A site that mixes exposed hydrocarbon, charged side chains and free backbone groups poses a chemical problem: a binder has to cover the greasy parts without stranding the polar ones away from water. Here such a site lay on a response regulator receiver domain-containing protein from Methylobacteriaceae, and the binder was a 67-residue minibinder. All structures and effects on binding described here were computed, and none has been tested by experiment.

Target sequence: MSDKRTVLVVEDEEMLLSAVSMEFEDAGYDVLCAATAEEAYDLLRGRAKVDLLFTDIRLPGQLDGWDLAERARALQPALPVIYVTGYSAEEPRQVAESVLVMKPYRMAAIIDVARRLGVG

Starting binder sequence: NYYLNGGMDTPPSPEELKRILDLYRRMVKKYYRKYIKAGFSEKALEKFIERLIELAKMFAKQMFGIP

Co-folded model of the target and the binder:
């Protein structure tokens, strides 16, 4: 029986995705992984429970992290969102009450943000 | 809506360094199991070494901010 919060981690670089997922697991979260926004959206549509979306902004495929977060909020209007980016976005499209973090990032900083958003 | 740096303004504490090293070791074990343990060959070794180099580069960039 799981009482852990669930994080959907969306990152196209396999090694970074693995490392971030292990760090979230070490911090006490269950983790779902996706390498594209399309994959992540499929998981969101099929999952009863995702408590936090953690997504890179630039992703392969048709949808980026901005698009993903907007679609996720259409399914779960209050879903907490953390975006990560490797560049200065000139036109950020953050959903309301979300956090944008610059790469590179330490997981301690990310976990602090998740807790401030009420996740864990 | 908030915008934050990734926490790279301060060097990692000794305790953070230990966690980073432990994570690195676990990822090395993952790649060893994937590429070597199932059957050793020169091709498997080359792939494993390639993965270790990429892992070190990723850790330098992600954990220590080294481009």
């Amino acid at each position: 029986m799981s009482d852990k919060r669930t994080v959907l981690v969306v990152e196209d670089e396999e090694m970074l995705l693995s490392a971030v997922s292990m760090e979230f697991e070490d911090a006490g979260y269950d983790v779902l992984c996706a390498a594209t926004a399309e994959e992540a959206y499929d998981l969101l549509r099929g999952r009863a429970k995702v408590d936090l979306l953690f997504t890179d902004i630039r992703l392969p495929g048709q949808l980026d992290g901005w698009d993903l977060a907007e679609r996720a909020r259409a399914l779960q209007p209050a879903l907490p969102v953390i975006y990560v980016t490797g560049y200065s976005a000139e036109e950020p499209r953050q959903v309301a009450e979300s956090v944008l973090v610059m790469k590179p990032y330490r997981m301690a900083a990310i976990i602090d943000v998740a807790r401030r958003l009420g996740v864990g | 809506n908030y915008y934050l740096n990734g926490g790279m303004d301060t060097p990692p504490s000794p305790e953070e360094l230990k966690r980073i090293l432990d994570l690195y070791r676990r990822m090395v074990k993952k790649y060893y199991r994937k590429y070597i343990k199932a059957g050793f060959s020169e091709k498997a070794l080359e792939k494993f070494i390639e993965r270790l180099i990429e892992l070190a580069k990723m850790f330098a960039k992600q954990m220590f901010g080294i481009p």

In the starting model, the binder's short N-terminal strand paired with the target's backbone around S98 to M102, and the following loop ran past target P104, Y105 and R106. Two binder helices lay against the helical stretch of the target from E14 to D26. Each mutant was made from the current lead, initially this design, and compared with it.

K to Y at position 61, in the binder's second helix, was evaluated for its effect on binding, and the predicted call was neutral. The lysine had only grazed target P104, whereas the tyrosine rested against it. Aromatic rings often stack well on proline, but this added contact brought no evident gain, and K61 stayed.

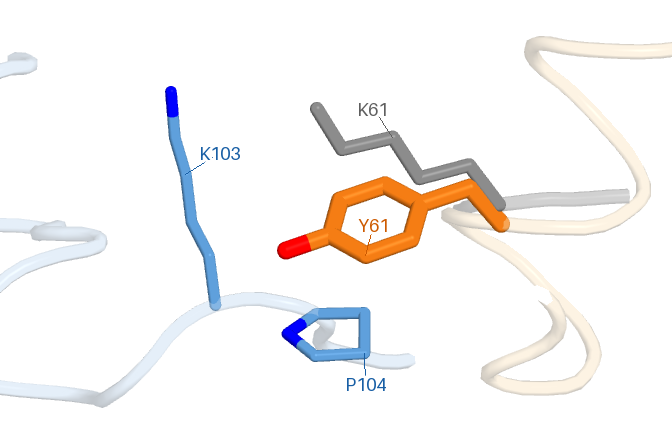
K to Y at binder position 61 near target K103 and P104, with the old side chain gray, the new one orange and target residues blue. In every panel, a dashed line is a polar contact in that particular model; only those that persist from model to model count as bonds in the text.

The thing to know about M to Y at position 63 is that it strengthened the predicted interaction. The methionine, in the second helix, had contributed only a backbone hydrogen bond to target R106. Tyrosine kept that bond and also lay against target E23 and hydrogen-bonded to it, while binder M27 gained contact with target S18. A ring tipped with a hydroxyl plausibly suited both the glutamate's carbon stem and its carboxylate. This mutant became the current lead.

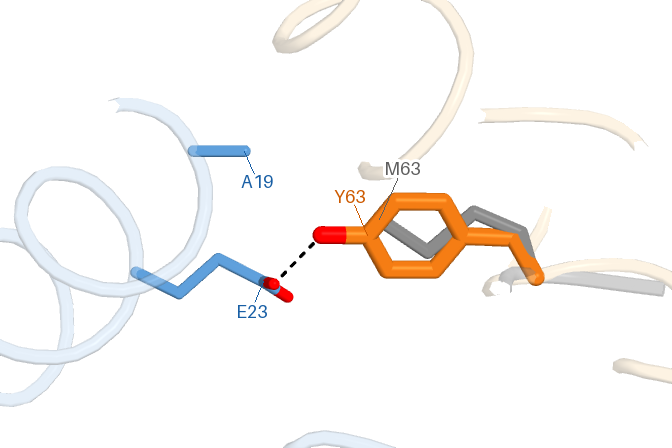
M to Y at binder position 63, with target A19 and E23.

Introducing E to V at position 54 left predicted binding intact. Both side chains leaned on target M15 from the second helix. The glutamate's carbon atoms apparently served that methionine as well as a fully nonpolar residue did, and E54 was retained.

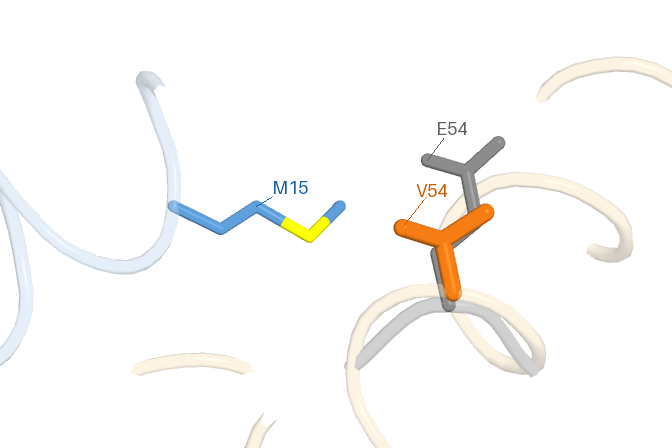
E to V at binder position 54, beside target M15.

For Y to E at position 63, the computed effect on binding was unfavorable. The backbone bond to target R106 survived, but the hydrogen bond and packing with target E23 disappeared, and a carboxylate would be expected to repel that residue. Elsewhere, binder G7 gained a backbone bond to R106, while binder E16 lost its salt bridge to it. Binder L23 and R51 also lost their packing against target E23 and M15, respectively. The lead kept Y63.

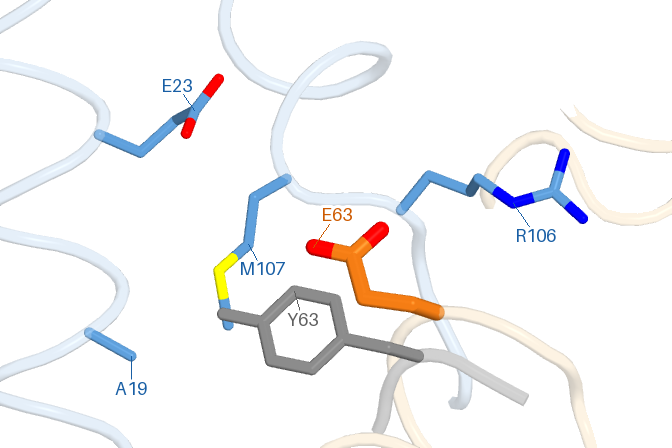
Y to E at binder position 63, with target A19, E23, R106 and M107.

R to Q at position 51 likely made the design a tighter binder than the current lead, according to the prediction. In the lead, this second-helix arginine had formed a salt bridge with target E14 and lain against M15; glutamine merely brushed M15. Meanwhile, binder Y31 settled against target E14, and the backbone of binder Y2 bonded to target Q94. An exposed salt bridge can be worth little, but the contacts did not clearly explain the gain. This mutant, carrying Q51 and Y63, became the current lead.

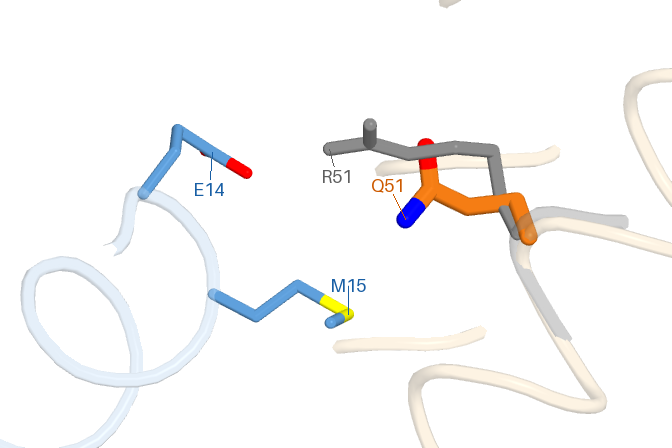
R to Q at binder position 51, with target E14 and M15.

When Q to M at position 62 was evaluated, the predicted call was strongly unfavorable. From the second helix, glutamine had fitted against target L16 and Y105 and hydrogen-bonded to the Y105 backbone. Methionine preserved the packing and even reached target M107, but the hydrogen bond was gone. Extra nonpolar contact seemingly could not pay for leaving a backbone group without its partner. Q62 remained.

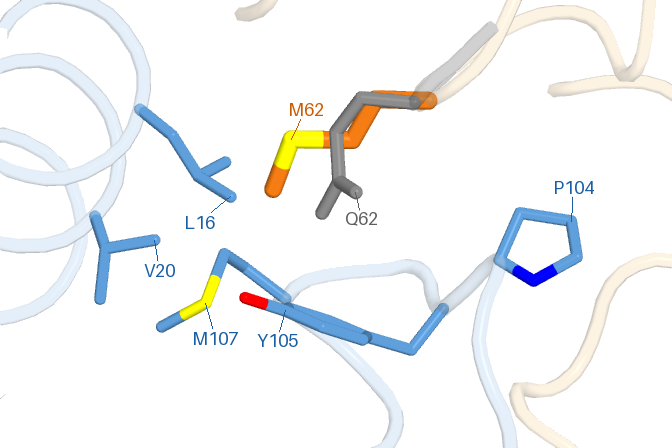
Q to M at binder position 62, among target L16, V20, P104, Y105 and M107.

The main point about K to L at position 61 was that it left the modeled interaction essentially alone. Leucine, like lysine, only skimmed target P104, and the bond between binder Y2 and target Q94 lapsed without apparent cost. Together with the tyrosine result, this suggested a permissive position at the rim. The lead was unchanged.

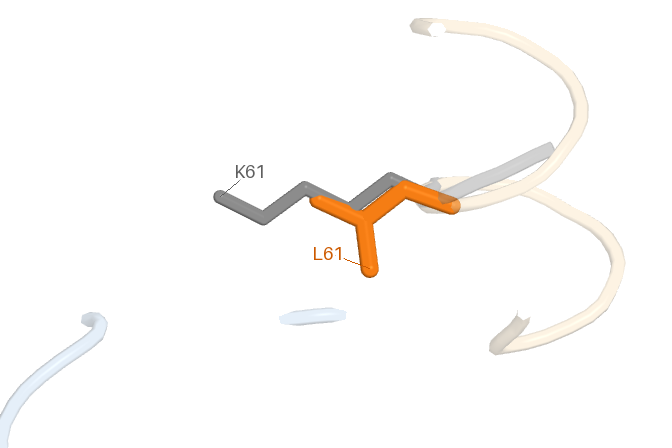
K to L at binder position 61, with no target residue near enough to be drawn.

Introducing F to L at position 64 preserved the expected binding. Neither side chain at this second-helix position made lasting contact with the target, so trading one nonpolar group for a smaller one had little to disturb at the interface. Binder Y31 lost its packing against target E14, with no evident penalty. F64 was kept.

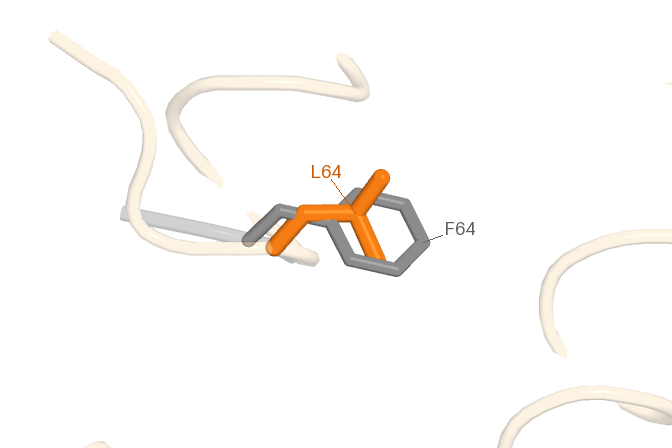
F to L at binder position 64, where no target residue lies close enough to show.

For L to Y at position 23, in the binder's first helix, the predicted effect was highly unfavorable. Leucine had nestled against target A19, M22 and E23. Tyrosine lost A19 and extended toward target D26, gaining contact and a hydrogen bond there. Among other shifts, binder F59 met target A19, and binder D22 came close to the like-charged target D26. The ring was probably too large for the leucine's seat, and the new bond did not compensate. The lead kept L23.

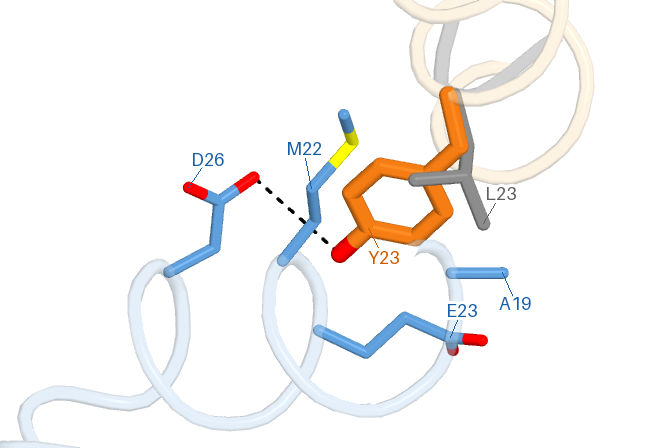
L to Y at binder position 23, with target A19, M22, E23 and D26.

L to R at position 4 likely made the binder neither tighter nor looser in the prediction. Leucine had touched target V99 and paired its backbone with L100 and M102, whereas arginine barely reached M102. Binder N1 lost contacts with target Q94, V95 and A96, and binder Y3 found target V113. The strand seemed to have rearranged, though the contacts did not explain why losing the pairing cost so little. L4 stayed.

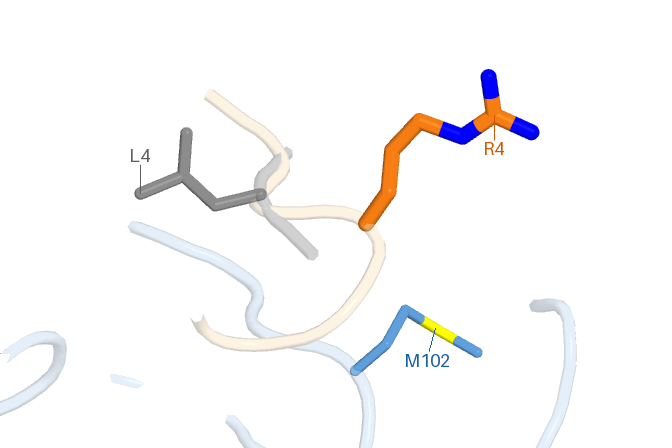
L to R at binder position 4 near target M102, with the old binder laid onto the new pose.

Y to P at position 63 was evaluated next, and the computed call was strongly unfavorable. Proline gave up both the hydrogen bond and the packing with target E23 and held no persistent contact of its own. Neighboring binder Q62 also came away from target L16. Lacking a backbone NH, proline may have distorted this part of the helix as well as removing the useful side chain. Y63 was retained.

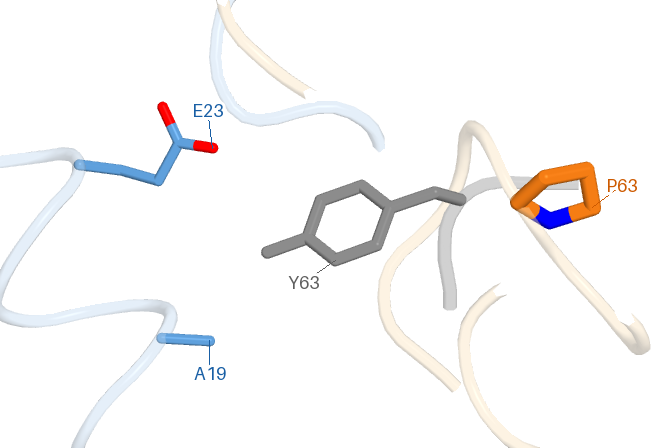
Y to P at binder position 63, with target A19 and E23.

What mattered about Y to F at position 63 was that it weakened the predicted interaction. This substitution removed only the hydroxyl, yet both the hydrogen bond and the packing with target E23 vanished, and the phenylalanine made just a backbone bond to target R106. The hydroxyl therefore appeared to hold the ring against the glutamate. The tyrosine stayed in the lead.

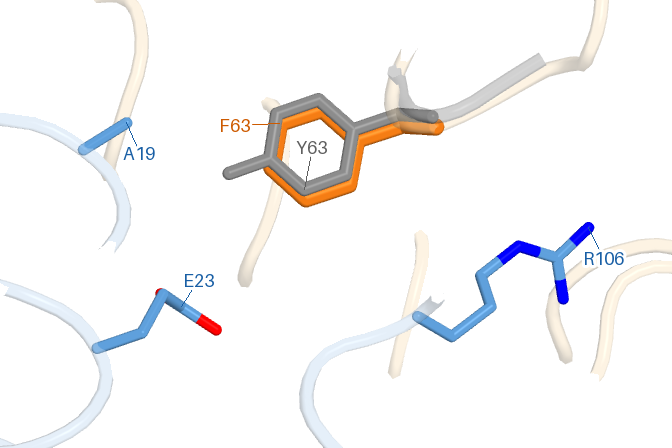
Y to F at binder position 63, with target A19, E23 and R106.

Introducing Q to L at position 62 sharply lowered predicted binding. Leucine still lay against target L16 and Y105, but could not hydrogen-bond to the Y105 backbone. Binder Q51 gained contact with target M15, while binder Y31 lost its packing against target E14. As with methionine, filling the space without supplying the polar bond seemed insufficient, and Q62 was kept.

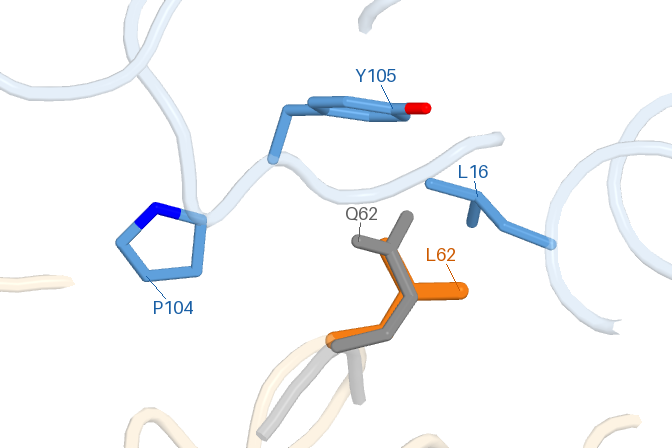
Q to L at binder position 62, with target L16, P104 and Y105.

For Q to T at position 62, the modeled effect was markedly unfavorable. Threonine made only glancing contact with target L16, P104 and Y105 and no bond to the Y105 backbone. Losses elsewhere included the packing of binder Y63 against target E23. Although polar, threonine was presumably too short, so the position seemed to require reach as well as hydrogen bonding. The lead did not change.

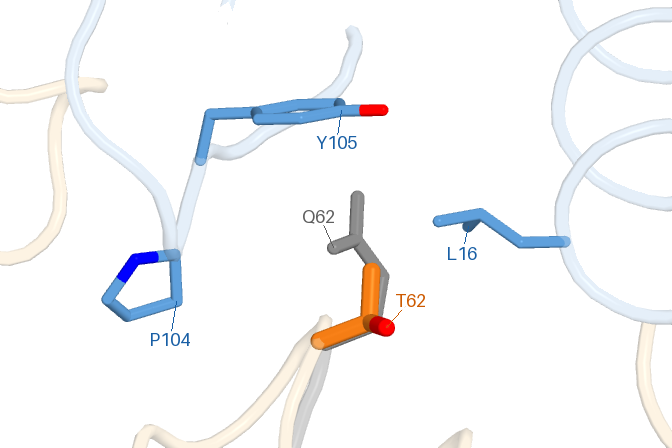
Q to T at binder position 62, with target L16, P104 and Y105.

Y to K at position 2 likely left the binder's predicted affinity about where it was. Tyrosine had lain against target V99, with backbone bonds to Q94, S98 and L100; lysine only brushed Q94 and L100. Binder N1 lost contacts with target Q94 to A96, while binder Y3 met target T85 and bonded to the A89 backbone. These new contacts may have offset the losses, suggesting that the strand could sit in more than one way. Y2 was retained.

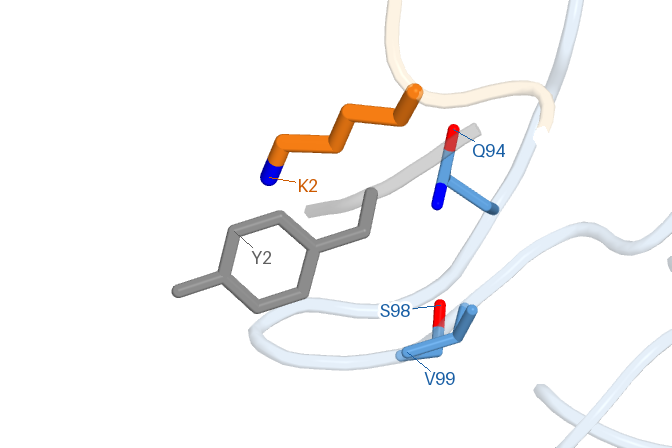
Y to K at binder position 2, with target Q94, S98 and V99.

L to F at position 23 was evaluated, and the predicted call was heavily unfavorable. Like tyrosine, phenylalanine kept target M22 and E23 but exchanged A19 for D26, and binder L4 again gained contact with target V101. Since both rings fared badly, with or without a hydroxyl, their size and shape were the probable cause. L23 remained.

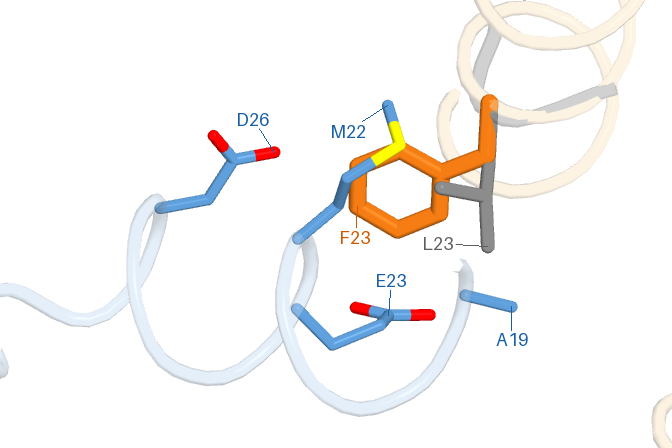
L to F at binder position 23, with target A19, M22, E23 and D26.

The best design overall carried two substitutions, M to Y at position 63 and R to Q at position 51. It was predicted to bind better than the starting design, and its interface was modeled with confidence.

Final binder sequence: NYYLNGGMDTPPSPEELKRILDLYRRMVKKYYRKYIKAGFSEKALEKFIEQLIELAKMFAKQYFGIP

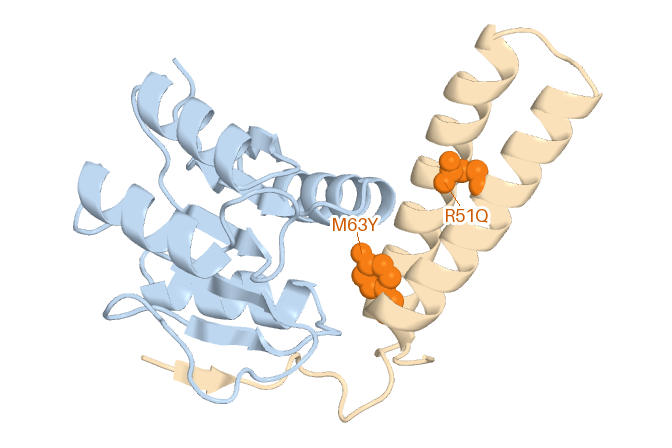
The whole final complex, with the target pale blue, the binder pale orange and the side chains that differ from the start as orange spheres.

For this target, the predictions favored a closely fitted helical face with well-placed hydrogen bonds. Binder position 62 needed glutamine, whose amide reached the target Y105 backbone, and nonpolar or shorter replacements were costly. Position 63 did best with tyrosine, offering a ring and a hydroxyl to target E23; glutamate, phenylalanine and especially proline were choices to avoid. Position 23 preferred leucine to an aromatic ring against target A19, M22 and E23. At position 51, glutamine was favored over arginine, for uncertain reasons.

Around these, binder M27, Y31, L55 and M58 covered target M15, and binder R26 and K30 paired with target D26 and E14, although none was varied. Positions 54, 61 and 64 accepted the substitutions tried without gain, as did strand positions 2 and 4 despite their many contacts. Above all, the predictions favored keeping the polar bonds at positions 62 and 63 and avoiding extra bulk at position 23.